# Editing a minibinder against an Oceanospirillaceae J domain protein

The target was a J domain-containing protein from Oceanospirillaceae, possibly just one domain of it.

Target sequence: MDYFEVLGVEKSASQDDIKKAYRRLASKLHPDRNKSEDAVERFQKIQESYDVISDPQKRKLYIEQEYTEVMNPKSFTKSYWNRVLNT

Starting binder: MSKKEELLKLIKEFGIDEADYVKDVNSFSESELDSLIFIAKILMSPTEEDKEMAKKDLKEAIRNPDKATSEIIDKYIELDEEKENQ

Predicted structure:
């Protein structure tokens, strides 16, 4: 699931739309409001997605790198394996 | 960069004198640092209209991190909804 899908926004979304989606999802998953065991993990995923997509330069690099990194498995990061092993 | 350094950087980006909050930031637990970094990112806005309110709200969150976090989240969700209706 890519970062745009995590936030529930289109790839054409504005920075304001991304911020609003982040605030809404983050409020539902914040540990103060959601005590489920998976809320912490989902909350961290929302923050990771926002950190990348909210910055136009990081967003552009993410789109370009996602296209390239899918074709180069040696560059798979520790975060992919953590996600696979912890699902 | 450490979470303490990240939070001080975010405080500086709001136009707040981070030197006034170094002692507070250095005393926070990992959980408090995580919450305040999250709040700072939620409050960060490119518009001048909300910038002074966001500064005040961030300062309040730093002084009362456990209680102010939930109230600030609700406030900004409601403001976002109000702006959609204008």

Every structure and binding outcome here was computed, and nothing was measured.

1. The first mutant put leucine in place of Ile73 and proline in place of Asp80, both in the binder's helix 5. Their contacts were unknown, as the starting design could not be placed reliably on the target. Carrying these edits, the binder was predicted to attach less firmly. Its placement stayed uncertain. Proline tends to disrupt helices, but neither edit could be singled out.

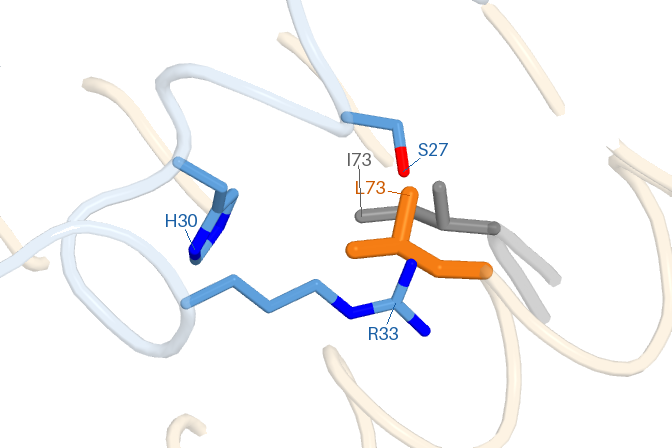
Leucine in place of Ile73 near the target's Ser27, His30 and Arg33, with the old side chain gray, the new one orange and target residues blue. In every panel, a dashed line is a polar contact in that particular model; only those that persist from model to model count as bonds in the text.

2. Next came serine in place of the binder's Asp80, whose partners were still unknown. Against the running best, this variant lost on predicted affinity. No trustworthy pose emerged to explain why, though both mutants lacking Asp80 had now fallen behind, hinting that its acid group mattered.

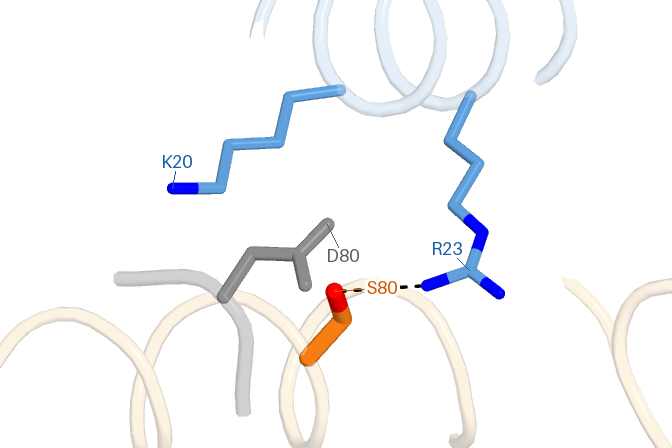
Serine in place of Asp80, with the target's Lys20 and Arg23.

3. This mutant had arginine in place of Lys41, a helix 3 residue with no established contacts. All told, it was predicted to bind the target about as strongly as the running best. Exchanging one long, positive side chain for another left the pose unresolved, and the starting design stayed.

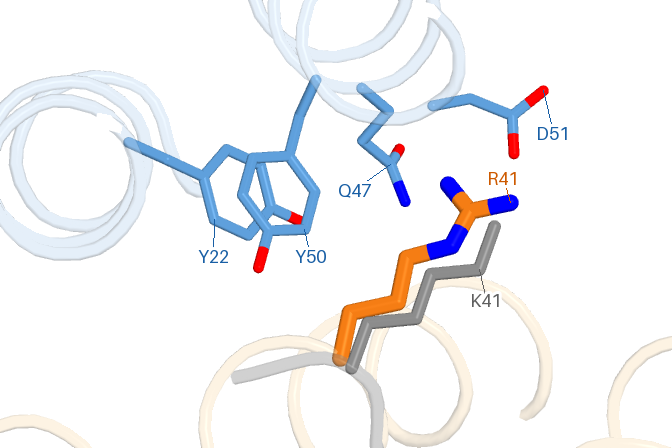
Arginine in place of Lys41, with the target's Tyr22, Gln47, Tyr50 and Asp51.

4. Helix 5 received methionine in place of Ile73 and glutamate in place of Lys83, neither of which had known partners. Carrying both, the binder was probably stronger than the running best, by prediction, and the edits were kept. A credible pose appeared. Met73 lay against the target's Ser27, His30 and Arg33, while Glu83 formed a salt bridge with its Lys20, despite the like charge of its Asp16 nearby. Flexible methionine may have fitted the uneven surface, and the charge reversal may have suited Lys20, but their shares could not be separated.

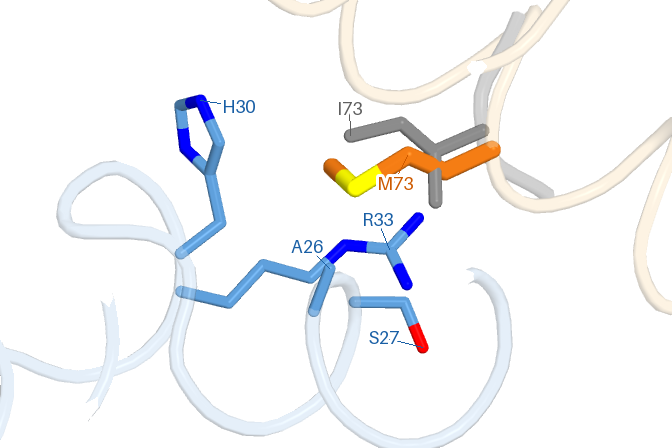
Methionine in place of Ile73, with the target's Ala26, Ser27, His30 and Arg33.

5. Helix 3 took proline in place of Ser35, phenylalanine in place of Ile42 and isoleucine in place of Ser45. Ser35 had no lasting contact, Ile42 lay against the target's Tyr22 and Arg23 with a backbone hydrogen bond to the latter, and Ser45 grazed its Lys19. The combined change helped predicted binding and was carried forward.

Pro35 brushed the target's His30 and Pro31, Phe42 rested on Arg23 and Ala26, and Ile45 met Tyr22 and Tyr50. The binder's Phe38 traded the target's Ala26 for Leu29 and Pro31, and its Lys41 exchanged a salt bridge with the target's Asp51 for a backbone hydrogen bond to Tyr22. Fuller nonpolar packing plausibly drove the gain, though no single edit could claim it.

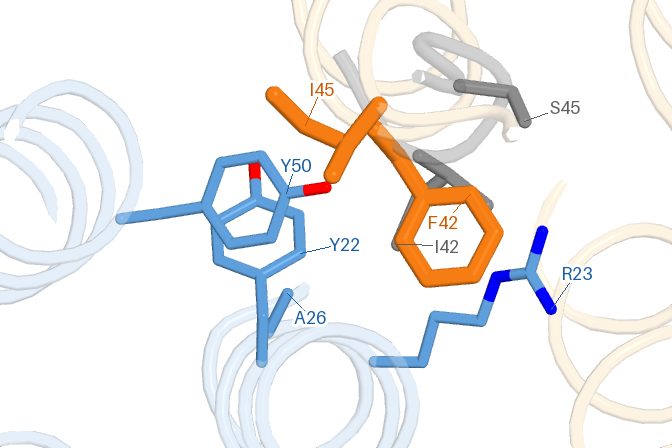
Phenylalanine in place of Ile42 and isoleucine in place of Ser45, with the old binder laid onto the new pose beside the target's Tyr22, Arg23, Ala26 and Tyr50.

6. The next edit was valine in place of Tyr76, a helix 5 residue resting against the target's Arg23. Carrying it, the binder was expected to attach far less firmly. The model could no longer place it with confidence. An aromatic ring offers arginine a broad face to lie on, which short, branched valine probably could not supply. Valine also favors helices only weakly.

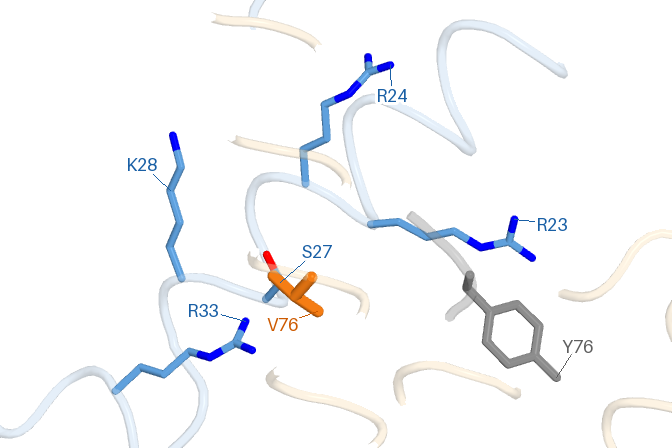
Valine in place of Tyr76, laid onto the earlier design's pose, with the target's Arg23, Arg24, Ser27, Lys28 and Arg33.

7. This mutant placed glutamate in place of Ser70, which touched the target's His30 from helix 5. Against the running best, it won on modelled affinity and took over. Glu70 kept the His30 contact and added a salt bridge with the target's Arg33, which apparently outweighed repulsion from the neighboring Asp32. The binder's Asp34 also gained the target's Pro31 and its Phe38 regained Ala26, although its Asp50 lost a salt bridge to Lys19.

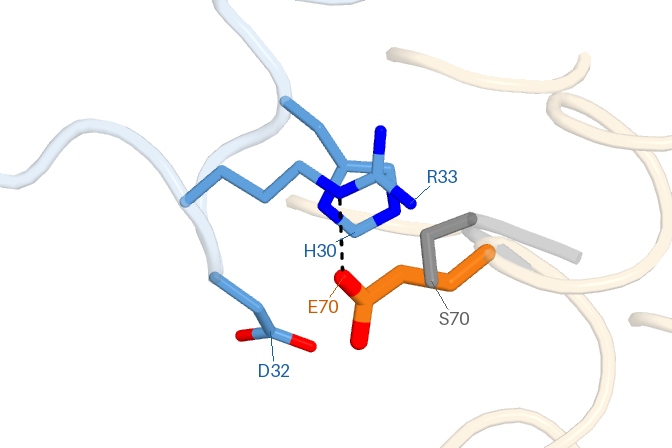
Glutamate in place of Ser70, with the target's His30, Asp32 and Arg33.

8. Leucine in place of Phe38 came together with isoleucine in place of Asp80 and lysine in place of Glu84. Phe38 had nestled among the target's Ala26, Leu29, His30, Pro31 and Phe43. Asp80 and Glu84 both leaned on its Lys20, forming salt bridges with Arg23 and Arg24 respectively. All told, this variant was predicted to bind far more weakly. It had no dependable pose. Shrinking a well-surrounded ring, removing an acid and pointing lysine at a positive patch could each have contributed.

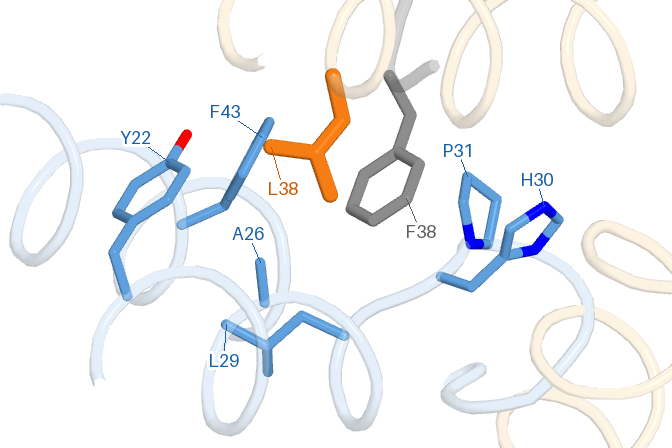
Leucine in place of Phe38, laid onto the earlier design's pose, with the target's Tyr22, Ala26, Leu29, His30, Pro31 and Phe43.

9. This mutant combined isoleucine in place of Asp34, phenylalanine in place of Pro46 and aspartate in place of Glu84. Asp34 had touched the target's Pro31 and Pro46 its Tyr50, while Glu84 lay on Lys20 and paired with Arg24. Carrying these edits, the binder was probably weaker than the running best in the predictions. Ile34 still met Pro31, but Phe46 found no stable partner, and Asp84 paired with Lys20 instead of Arg24. The shorter acid may have lacked reach, though the lost Tyr50 contact could also have mattered.

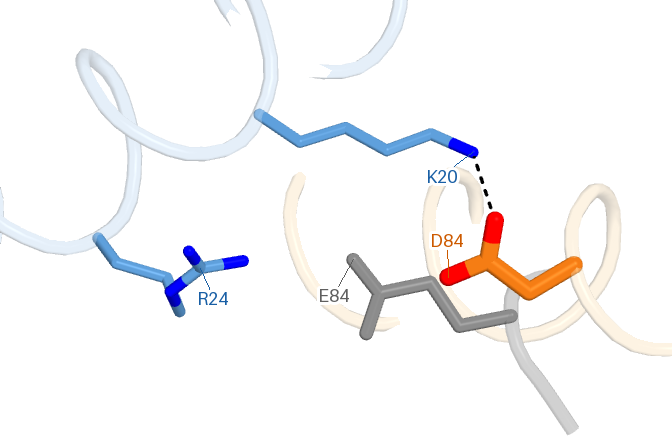
Aspartate in place of Glu84, with the target's Lys20 and Arg24.

10. Next was phenylalanine in place of the binder's Glu83, which formed a salt bridge with the target's Lys20 close to its Asp16. The change hurt predicted binding. Phe83 made no lasting contact, and the binder's Glu84 picked up Lys20 while approaching the target's negative Asp17. Farther away, the binder's Asp34, Glu70 and Ile77 lost their packing against the target's Pro31, His30 and Ser27. The charge pair seemed worth more than relief from Asp16.

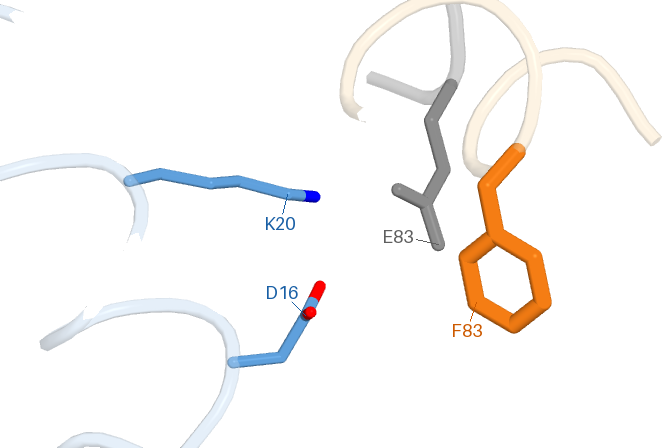
Phenylalanine in place of Glu83, with the target's Asp16 and Lys20.

11. This edit put aspartate in place of Pro46, which sat in helix 3 against the target's Tyr50. Carrying it, the binder was predicted to attach more firmly, and it became the running best. Asp46 formed a salt bridge with the target's Arg23, and the binder's Ile45 gained a backbone hydrogen bond to Tyr50. An acid probably suited this positive neighborhood, and removing proline may also have let the backbone adjust.

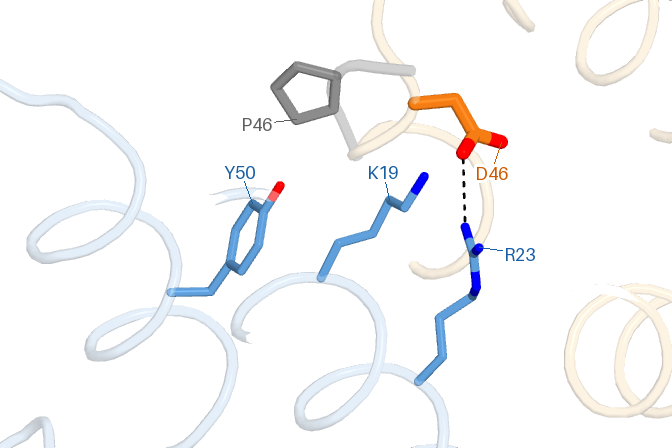
Aspartate in place of Pro46, with the target's Lys19, Arg23 and Tyr50.

12. Then came alanine in place of Asp34, the helix 3 residue touching the target's Pro31. Against the running best, the variant roughly tied on computed affinity and was not adopted. Ala34 preserved the contact, as isoleucine had, suggesting that it needed no particular side chain.

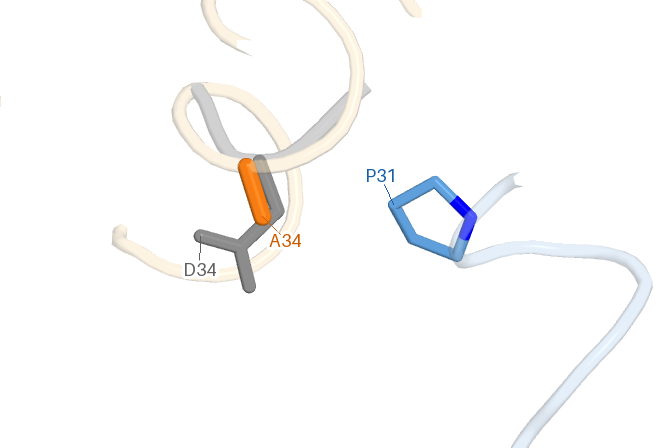
Alanine in place of Asp34, with the target's Pro31.

13. This mutant had isoleucine in place of Val25, in helix 2, and isoleucine in place of Thr47, in helix 3. Neither old residue consistently touched the target. All told, the variant was predicted to bind more strongly, and both edits were kept. Neither isoleucine reached the target either, but the binder's Asp46 and Glu49 gained salt bridges with the target's Lys19, and its Asp80 settled against Arg23. Ile45 lost its hydrogen bond. The effect was presumably indirect, perhaps through the binder's own packing.

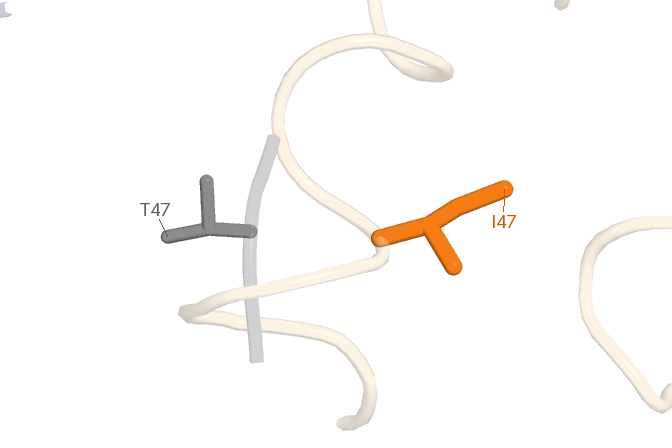
Isoleucine in place of Thr47, with the old binder laid onto the new pose and no target residue close enough to draw.

14. The binder's loops received leucine in place of Ile16, which had no regular target contact, and lysine in place of Asp66, which skimmed the target's Asp32. Carrying both, the binder was probably no different from the running best in predicted strength, so they were dropped. Neither new residue engaged the target, and the charge reversal produced no salt bridge with Asp32.

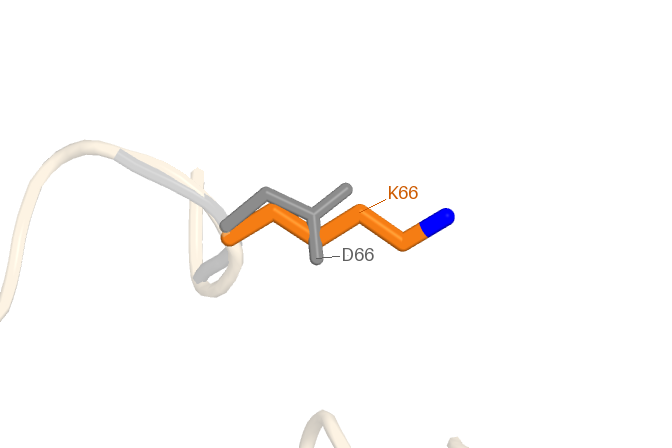
Lysine in place of Asp66, with no target residue near enough to show.

15. Leucine in place of Ile16 and lysine in place of Asp66 returned, joined by lysine in place of Glu78 in helix 5. Of the old residues, only Asp66 had even brushed the target. The change was about neutral for predicted binding and was not kept. The binder's Glu83 gained packing against the target's Lys20, but the edited residues all stayed clear of the interface, which likely explained the tie.

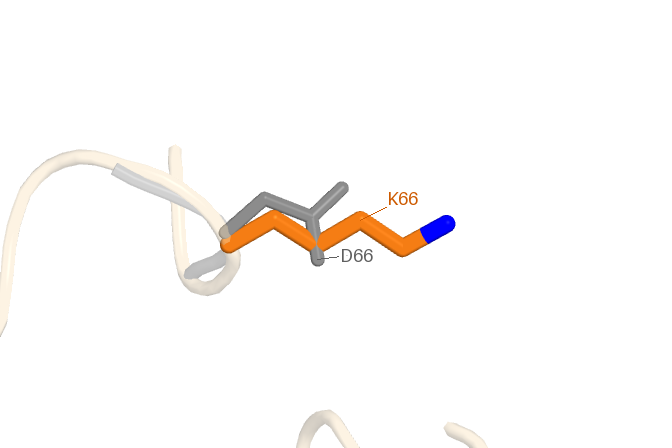
Lysine in place of Asp66, again with no target residue in drawing range.

16. This mutant paired leucine in place of Ile16 with lysine in place of Glu78, both lacking a persistent target contact. Carrying them, the binder was expected to attach about as firmly, and the running best stood. Neither new side chain found a partner. The binder's Pro35 slipped off the target's Pro31 at little apparent cost.

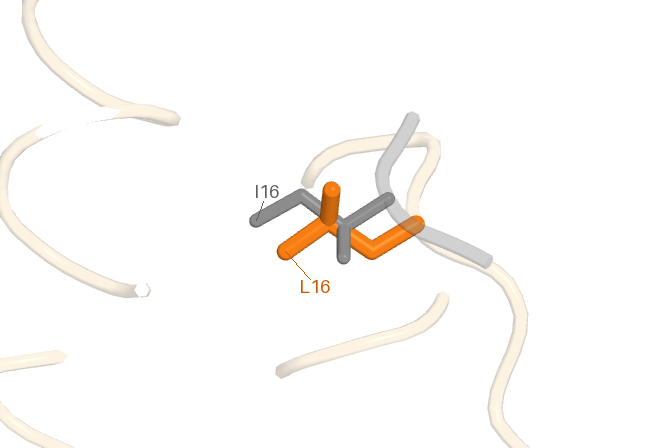
Leucine in place of Ile16, with no target residue close enough to appear.

17. This edit put lysine in place of Ile45, which lay in helix 3 against the target's Lys19, Tyr22 and Tyr50. Against the running best, the variant lost on predicted affinity. Lys45 kept both tyrosines, reached the target's Gln47 and formed a salt bridge with its Asp51, but the binder's Asp46 lost its pairing with Lys19. The new bridge apparently could not repay that loss and the removal of a compact hydrophobic group.

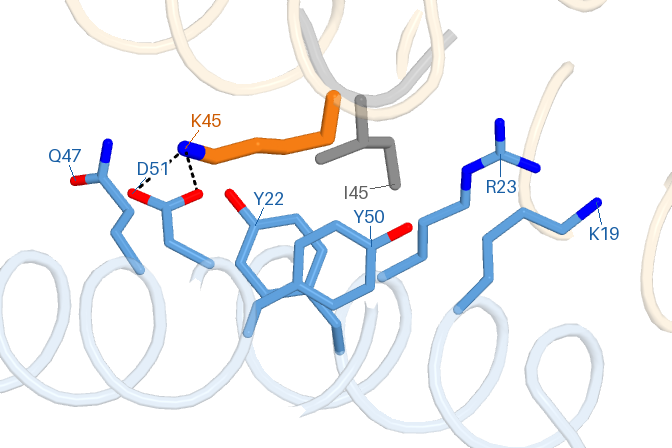
Lysine in place of Ile45, with the target's Lys19, Tyr22, Arg23, Gln47, Tyr50 and Asp51.

The best design overall was mutant 13, which had a confidently modelled interface and was predicted to bind far better than the start. It carried Ile25, Pro35, Phe42, Ile45, Asp46, Ile47, Glu70, Met73 and Glu83.

Final binder: MSKKEELLKLIKEFGIDEADYVKDINSFSESELDPLIFIAKFLMIDIEEDKEMAKKDLKEAIRNPDKATEEIMDKYIELDEEEENQ

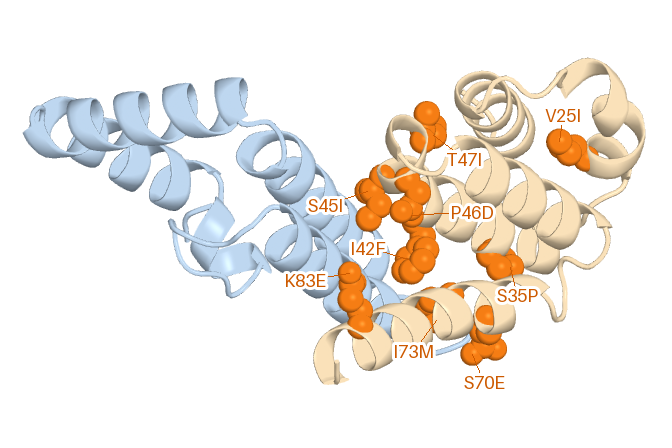
The final complex, with the target pale blue, the binder pale orange and side chains that differ from the start as orange spheres.

For this target, the predictions favored nonpolar packing from helices 3 and 5, bordered by acids. The binder's Phe38 sat among the target's Ala26, Leu29, His30, Pro31 and Phe43, its Ile45 against Tyr22 and Tyr50, and its Met73 across Ser27, His30 and Arg33. The target's Arg23 was central, with the binder's Phe42, Tyr76 and Ile77 all against it. Single edits supported an aromatic ring at position 76 and a hydrophobic side chain at 45, while the case for Phe38, Phe42 and Met73 rested on contacts and combined edits.

The predictions also favored acids facing the target's positive residues: Asp46 toward Lys19 and Arg23, Glu49 toward Lys19, Glu70 and Asp74 toward Arg33, Asp80 toward Arg23, Glu83 toward Lys20 and Glu84 toward Arg24. Binder positions 16, 34, 66 and 78 tolerated change. The models argued against shrinking Tyr76, putting lysine at 45, or giving up the acids at 80 and 83.